User: What are the two sequences?

Advisor: The target, an AraC family transcriptional regulator from Streptomyces: MTLLTQSTTLARPSHRLVEIYDSDAYRTDSTAVAAAERNVVGSNGYHLYLFSLQSDLEVEVTVRVWDEPQPSPGEAEDFTEVSLESESGILVIGQFAFGPAAEMSLPRPGVYEGHVSWTGRIAAAEYYEHALRQIEDDWSTARIRQLWHDNPQPEQYTLDLWYVRESEPADDEVD

The starting design, a 65-residue minibinder: SKLSARDRYIIEQIKEAIAYMRANGFDPWAAELLRREFDERADDDDDDPEAVEIVDDLIEAALNQ

Here is the predicted structure of the unmutated complex.
Amino acid sequence: MTLLTQSTTLARPSHRLVEIYDSDAYRTDSTAVAAAERNVVGSNGYHLYLFSLQSDLEVEVTVRVWDEPQPSPGEAEDFTEVSLESESGILVIGQFAFGPAAEMSLPRPGVYEGHVSWTGRIAAAEYYEHALRQIEDDWSTARIRQLWHDNPQPEQYTLDLWYVRESEPADDEVD
Amino acid sequence: SKLSARDRYIIEQIKEAIAYMRANGFDPWAAELLRREFDERADDDDDDPEAVEIVDDLIEAALNQ
Repeated sequence: MTLLTQSTTLARPSHRLVEIYDSDAYRTDSTAVAAAERNVVGSNGYHLYLFSLQSDLEVEVTVRVWDEPQPSPGEAEDFTEVSLESESGILVIGQFAFGPAAEMSLPRPGVYEGHVSWTGRIAAAEYYEHALRQIEDDWSTARIRQLWHDNPQPEQYTLDLWYVRESEPADDEVD
Repeated sequence: SKLSARDRYIIEQIKEAIAYMRANGFDPWAAELLRREFDERADDDDDDPEAVEIVDDLIEAALNQ
């Protein structure tokens, strides 16, 4: 097994949500959002949502693409299985109201399968509570933003993907 | 009353989000998420009534684009 490519970025959640989607196919889905709110991760196969524990701190999103399927994490791990179609072969890490945090090229366009695992949510919540007590009324917005950015233990979400098949033909090719 | 640093931070985040949406197109769903985020934060402490009014005005103005 070989890691083909990897990308890591920090993203600002909007109402605890971070999104991952194909650059040519932005398709919001309230059912998938509701699933993420219940299960940390929700997806409709085109658009993936991550539901963080809070909205003030940035979260770390790592995407890894493998040349073959990876074993699922053990039952003691926080994870869920996902499918994600990327017709363009470019994934966007989206920040809803703040715009894209990053883009990542996949080895090829098509349908990917994999899993999302997460860690560090409790440590980030502890940092958040401690940091809130430090904020004084004379702090600037920039100082507060720096405090959120300086979190040494962000929530971490890892998407592990592998290619499984080509996308179905576009609608304008249907007969 | 004088706005806390936290309330000023929240207001600036909402302004930044509205500016992004104006440059890239308004999405009512994004505006709804901003409103929900503010409402959720109100459960942490009593919010300053001035901050609540400013946020409500900003969100309402954005929706009437």

Structures and outcomes alike are computed, not measured: they are in silico forecasts of binding, based on how a model scores the interface.

User: Where does the binder sit?

Advisor: Its first helix lies against the target's Tyr128 to Trp148 stretch and reaches Phe98. Its second helix faces the target's His15, Asp56, Phe96 and Ala97. This design is the first template, meaning the best so far, on which each candidate is built and against which it is judged.

User: In the binder, what about valine in place of Tyr9, leucine in place of Tyr20 and serine in place of Arg41?

Advisor: The candidate is far less likely to bind, by the model, and has no reliable pose. In the template, Tyr9 rests on target Thr141, Ile144, Arg145 and Trp148, Tyr20 covers target Ala97 to Gly99, and Arg41 forms a salt bridge with target Asp56. Smaller side chains probably cannot maintain all this.

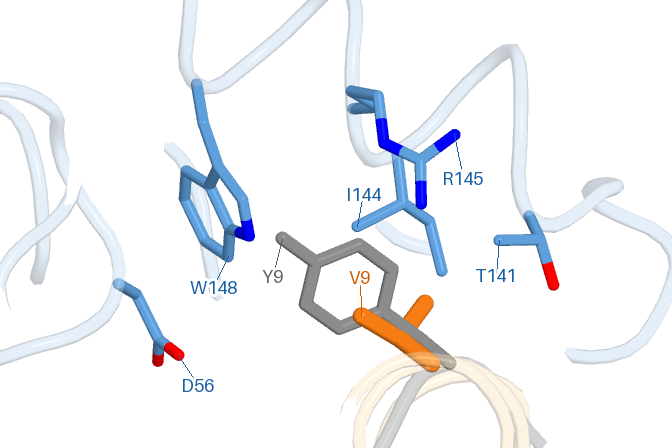
Valine in place of Tyr9, laid onto the template's pose near target Ile144 and Trp148, with the old side chain gray, the new one orange and target residues blue. Each close-up shows one of several predicted models, with close polar atoms joined by dashes; a bond that most other predictions lack is treated as absent in the text.

User: Arginine in place of Glu12, with histidine in place of Leu33?

Advisor: By the score, this is inferior. Glu12 lies against target Thr141, and Leu33 against target His15 and Phe96. Reversing a charge or making a greasy contact polar could each hurt, but no dependable pose emerges to say which.

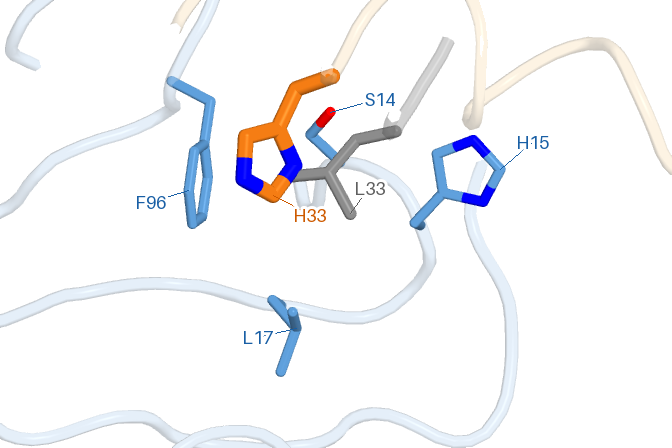
Histidine in place of Leu33, near target His15 and Phe96.

User: Tryptophan in place of Tyr20, proline in place of Leu34 and glutamine in place of Glu40?

Advisor: Binding is less likely, by the model. The placement is uncertain, so the fate of Leu34's contact with target Ala97 and Glu40's hydrogen bond to target His15 is unknown. Proline may disrupt the second helix, so this says little about tryptophan itself.

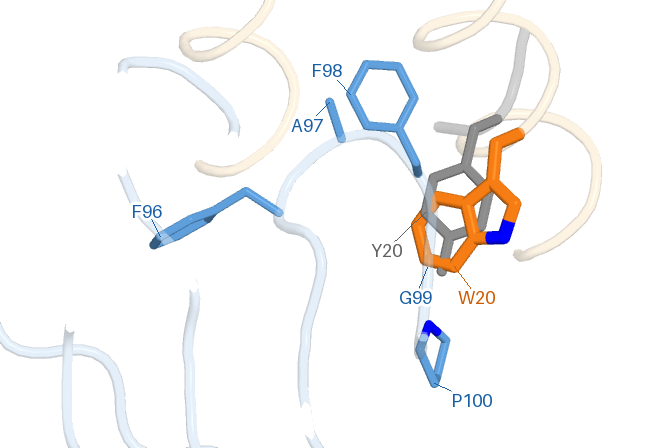
Tryptophan in place of Tyr20, near target Ala97 to Pro100.

User: Glycine in place of Ala5, lysine in place of Arg6 and histidine in place of Leu34?

Advisor: The score rates it inferior, with no trustworthy pose. Ala5 nestles against target Asp137 and Trp139, while Arg6 hydrogen-bonds to target Tyr128. Glycine removes a methyl group and tends to loosen helices, and histidine makes position 34 more polar. Either might contribute.

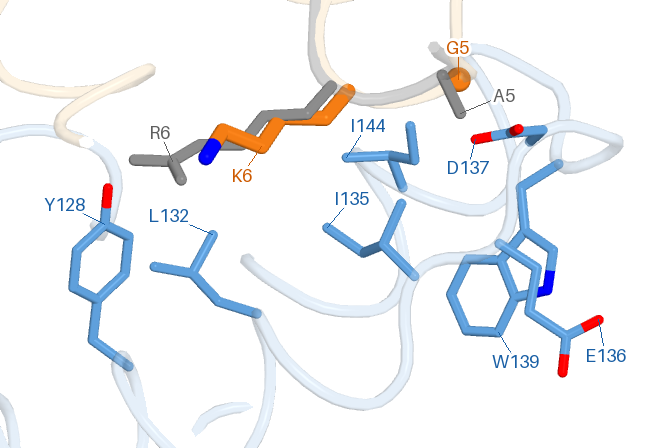
Glycine in place of Ala5 and lysine in place of Arg6, near target Tyr128, Asp137 and Trp139.

User: Glutamine in place of Glu12, aspartate in place of Glu16 and tryptophan in place of Leu33?

Advisor: It is about as likely to bind as the template, by the model. Gln12 only grazes target Thr141, and the shorter Asp16 loses the salt bridge to target Arg145. Trp33 keeps target His15 and Phe96 and adds hydrogen bonds to Ser14 and His15 there. Gains and losses may cancel, and the template stays.

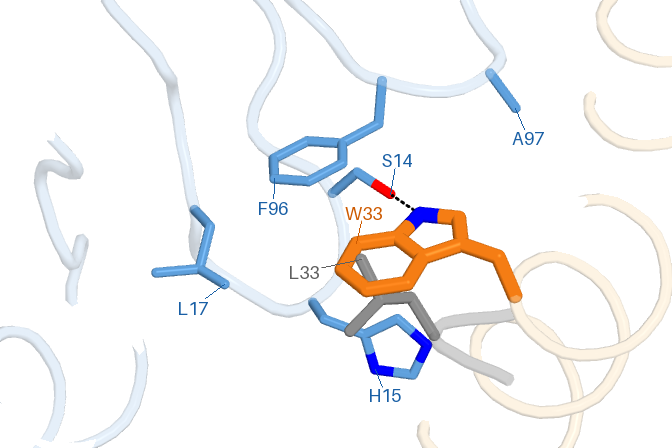
Tryptophan in place of Leu33, near target Ser14, His15 and Phe96.

User: Aspartate in place of Ala5, glutamate in place of Arg36 and valine in place of Arg41?

Advisor: This one is far inferior by the score, and the model cannot place it firmly. Asp5 would put a negative charge beside target Asp137, Glu36 replaces an arginine resting on target His15, and Val41 cannot pair with target Asp56. The added negative charge may suit this acidic target poorly.

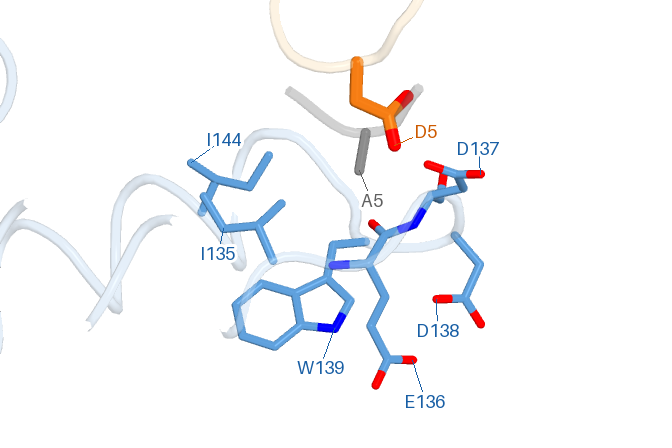
Aspartate in place of Ala5, near target Asp137 and Trp139.

User: Serine in place of Glu37, with glutamate in place of Asp44?

Advisor: The score is essentially unchanged, so the template stands. Ser37 keeps the hydrogen bond to the backbone of target His15, giving up some packing but also a like charge near target Asp56. Position 44 hardly reaches target Tyr128 with either acid.

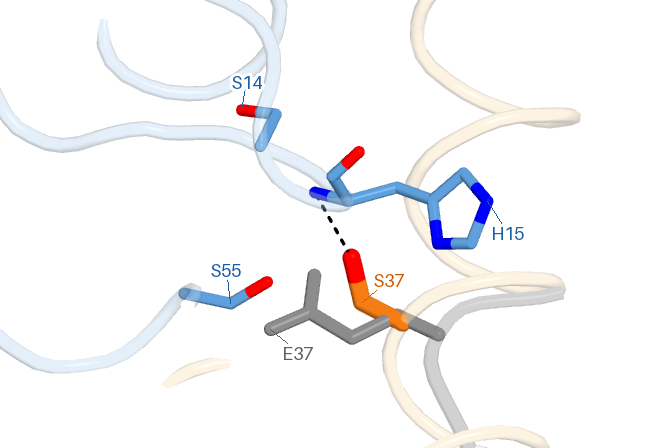
Serine in place of Glu37, near target Ser14, His15 and Ser55.

User: Glycine in place of Tyr9, leucine in place of Gln13 and isoleucine in place of Arg41?

Advisor: The model finds binding much less likely and settles on no clear pose. Glycine removes the whole ring that lies on target Ile144 and Trp148. Leucine cannot repeat Gln13's hydrogen bond to target Arg12, nor isoleucine the salt bridge. The losses cannot be separated.

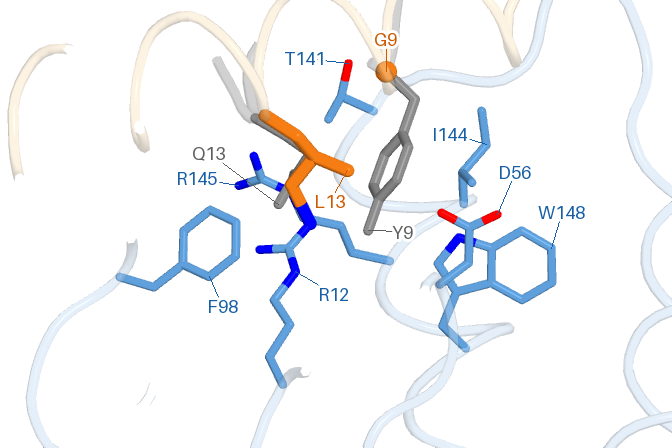
Glycine in place of Tyr9 and leucine in place of Gln13, near target Arg12, Ile144 and Trp148.

User: Methionine in place of Glu12, leucine in place of Ala17 and leucine in place of Arg36?

Advisor: The result is far inferior by the score. Ala17 sits against target Phe98, where leucine may be too bulky, and the other swaps remove charges beside target Thr141 and His15. Without a credible pose, crowding remains a guess.

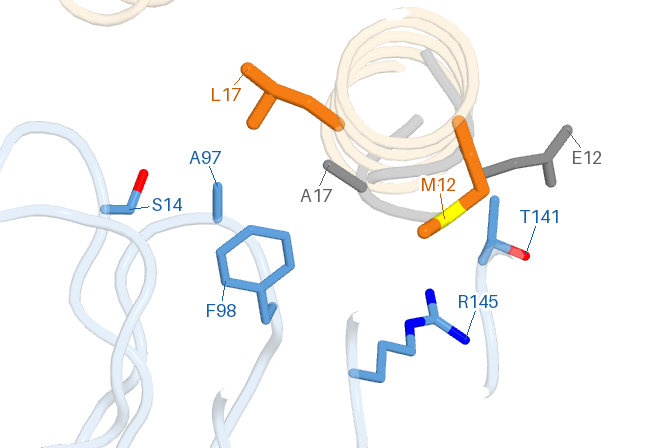
Leucine in place of Ala17 and methionine in place of Glu12, near target Phe98 and Thr141.

User: Lysine in place of both Tyr9 and Arg36?

Advisor: By the model, binding becomes far less likely, with no reliable placement. Lys36 preserves the charge beside target His15. Lys9 is the likelier culprit, since it trades a broad ring for a flexible cation near target Arg145 and Trp148.

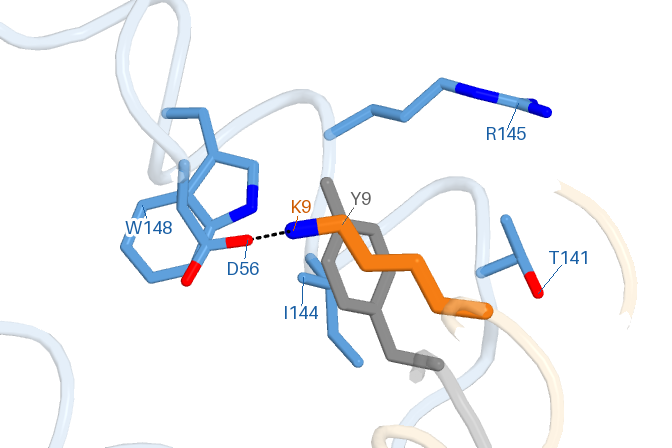
Lysine in place of Tyr9, near target Arg145 and Trp148.

User: Phenylalanine in place of Ala17, isoleucine in place of Leu33 and glutamine in place of Arg36?

Advisor: It comes out inferior by the score, and its pose is uncertain. Phe17 again brings bulk to the close contact with target Phe98, which may be the trouble, though both residues facing target His15 change too.

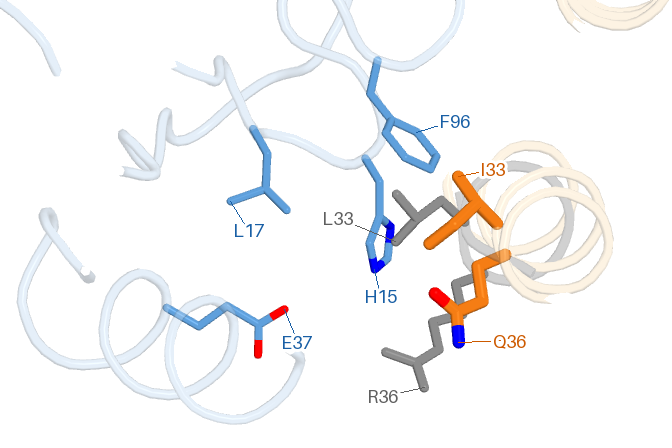
Isoleucine in place of Leu33 and glutamine in place of Arg36, near target His15 and Phe96.

User: Lysine in place of Arg6, valine in place of Gln13 and isoleucine in place of Asp45?

Advisor: This candidate is more likely to bind, by the model, and becomes the template. Val13 exchanges a hydrogen bond to target Arg12 for nonpolar packing on target Phe98, and the binder's Tyr9 gains a hydrogen bond to target Asp56. Lys6 loses the bond to target Tyr128, and Ile45, in a loop, makes no lasting contact. Val13 is a plausible source of the gain, but is not tested alone.

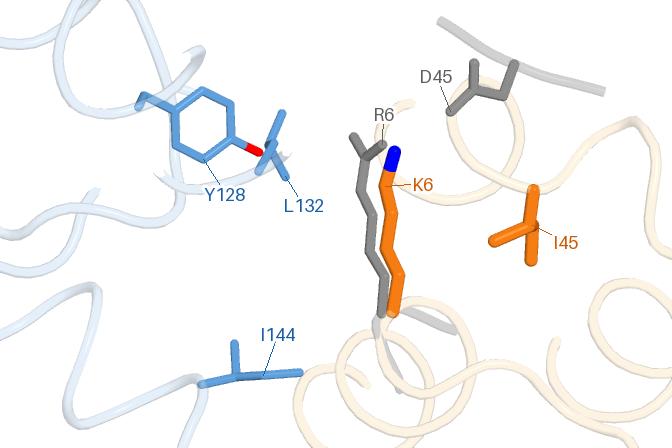
Lysine in place of Arg6 and isoleucine in place of Asp45, near target Tyr128 and Leu132.

User: Leucine in place of Tyr9, proline in place of Ala17 and arginine in place of Leu33?

Advisor: Against the new template, it is inferior by the score. Leu9 still touches target Ile144 and Trp148 but loses tyrosine's hydrogen bonds to target Asp56 and Trp148. Pro17 meets target Ala97 and Phe98 yet may strain the helix, and Arg33 only brushes target Phe96.

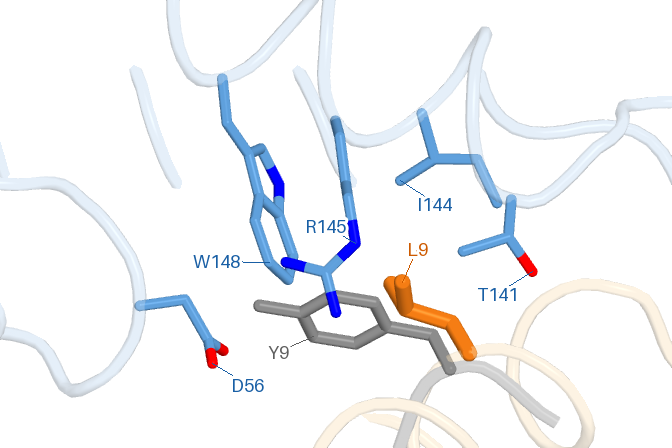
Leucine in place of Tyr9, near target Asp56, Ile144 and Trp148.

User: Leucine in place of Glu12, with glutamine in place of Tyr20?

Advisor: The predicted chance of binding falls sharply. Leu12 still rests on target Thr141, while Gln20 keeps target Ala97 and Phe98 but loses Gly99. The binder's Glu16 also loses a salt bridge to target Arg12. A flat ring probably covers this strand better than an amide does.

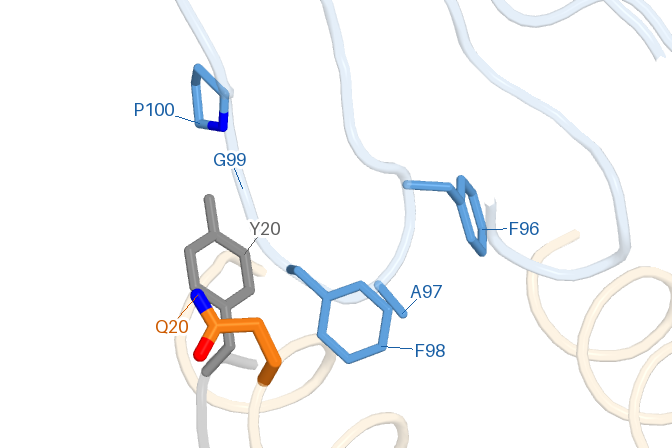
Glutamine in place of Tyr20, near target Ala97, Phe98 and Gly99.

User: Glutamine in place of Met21, isoleucine in place of Leu33 and tyrosine in place of Arg36?

Advisor: The score rates this superior, and all three carry into the template. Ile33 shifts from target Phe96 to Ala97 and makes a backbone hydrogen bond to target His15, on which Tyr36 also rests. Position 21 stays off the target. The binder's Trp29 loses its contacts, but its Glu37 gains target Ala97 and Phe98, and its Tyr20 gains target Pro100. The second helix may seat better, though no swap earns sole credit.

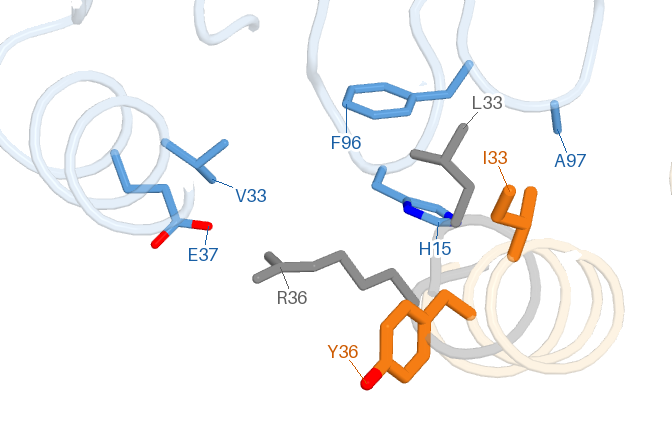
Isoleucine in place of Leu33 and tyrosine in place of Arg36, near target His15, Phe96 and Ala97.

User: Glutamate in place of Tyr20, isoleucine in place of Glu40 and leucine in place of Arg41?

Advisor: It is much less likely to bind, by the model. Glu20 no longer reaches target Pro100, and Ile40 gives up hydrogen bonds to target His15 and Ser55. Leu41 touches target Phe98 but loses arginine's salt bridge to target Asp56 and its bond to the Ser55 backbone.

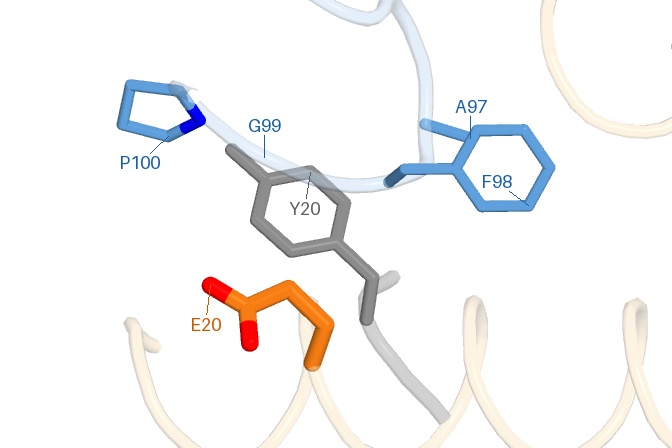
Glutamate in place of Tyr20, near target Phe98, Gly99 and Pro100.

User: Leucine in place of both Glu12 and Tyr20, with valine in place of Arg41?

Advisor: By the score, it is greatly inferior. Leu12 keeps target Thr141, but Leu20 holds only Phe98 of the target strand, and Val41 makes no stable contact. Nonpolar character alone apparently does not replace the ring's breadth or the arginine's reach and charge.

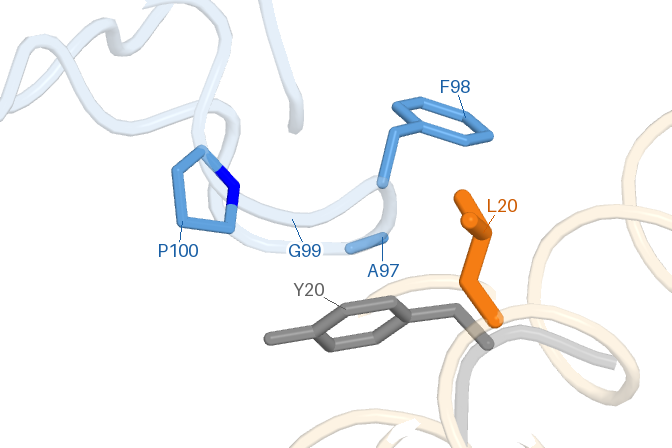
Leucine in place of Tyr20, near target Phe98, Gly99 and Pro100.

User: Aspartate in place of Glu32, with isoleucine in place of Glu40?

Advisor: Binding is more likely, by the model, and this becomes the template. Position 32 stays clear of the target, and Ile40 keeps the packing on target His15 while losing the hydrogen bonds. The contacts do not explain the gain, though shedding a negative charge near an acidic surface might help.

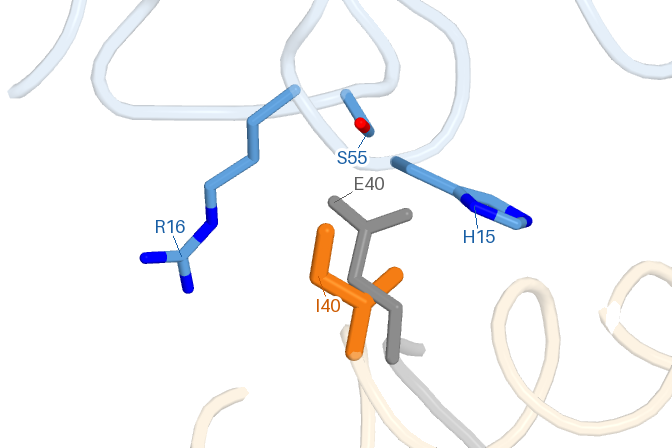
Isoleucine in place of Glu40, near target His15 and Ser55.

User: Glutamate in place of Tyr20, with leucine in place of Arg41?

Advisor: That pair is far inferior by the score. The pose shifts, Glu20 loses target Pro100, and Leu41 leaves target Asp56 for Phe98. The binder's Lys6 also loses target Leu132 and Ile135. Since the template already has Ile40, this pair probably explains the earlier drop when all three came together.

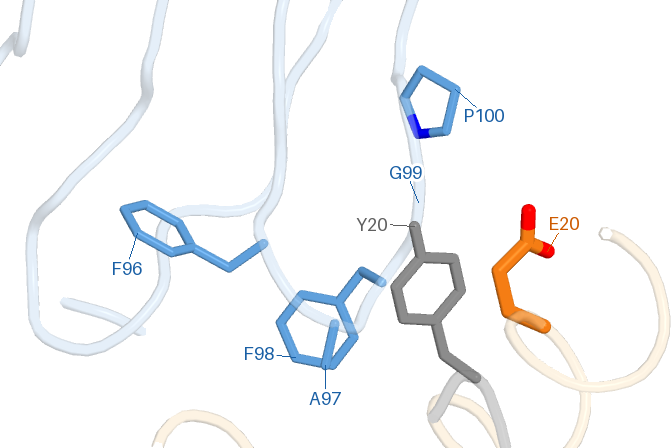
Glutamate in place of Tyr20, near target Phe96 to Pro100.

User: Which design is best overall?

Advisor: The template carrying Lys6, Val13, Gln21, Asp32, Ile33, Tyr36, Ile40 and Ile45. By the model, it is far more likely to bind than the start, and its interface is predicted with confidence.

Its sequence: SKLSAKDRYIIEVIKEAIAYQRANGFDPWAADILRYEFDIRADDIDDDPEAVEIVDDLIEAALNQ

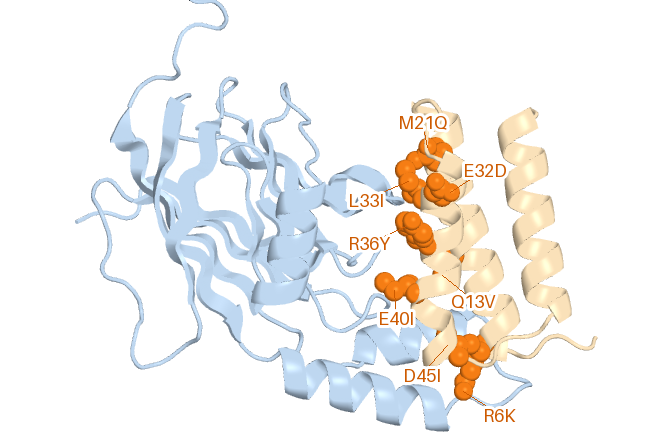
The whole final complex, with the target pale blue, the binder pale orange and side chains that differ from the start as orange spheres.

User: What does this target want from a binder?

Advisor: On the first helix, the predictions favor Tyr9, which packs on target Ile144 and Trp148 and hydrogen-bonds to target Asp56, and Tyr20 across target Phe98 to Pro100. Small nonpolar residues suit the close contacts: Val13 and Ala17 on target Phe98, and Ala5 on target Trp139. Glu16 pairs with target Arg12 and Arg145.

On the second helix, they favor Arg41 to pair with target Asp56, and Ile33, Tyr36 and Ile40 packed around target His15, with a hydrogen-bonding residue at 37.

They disfavor replacing either first-helix tyrosine or Arg41, adding bulk at 17, putting glycine or an acid at 5, and placing proline within a helix. Every candidate changes several residues at once, so each single-position preference is an inference.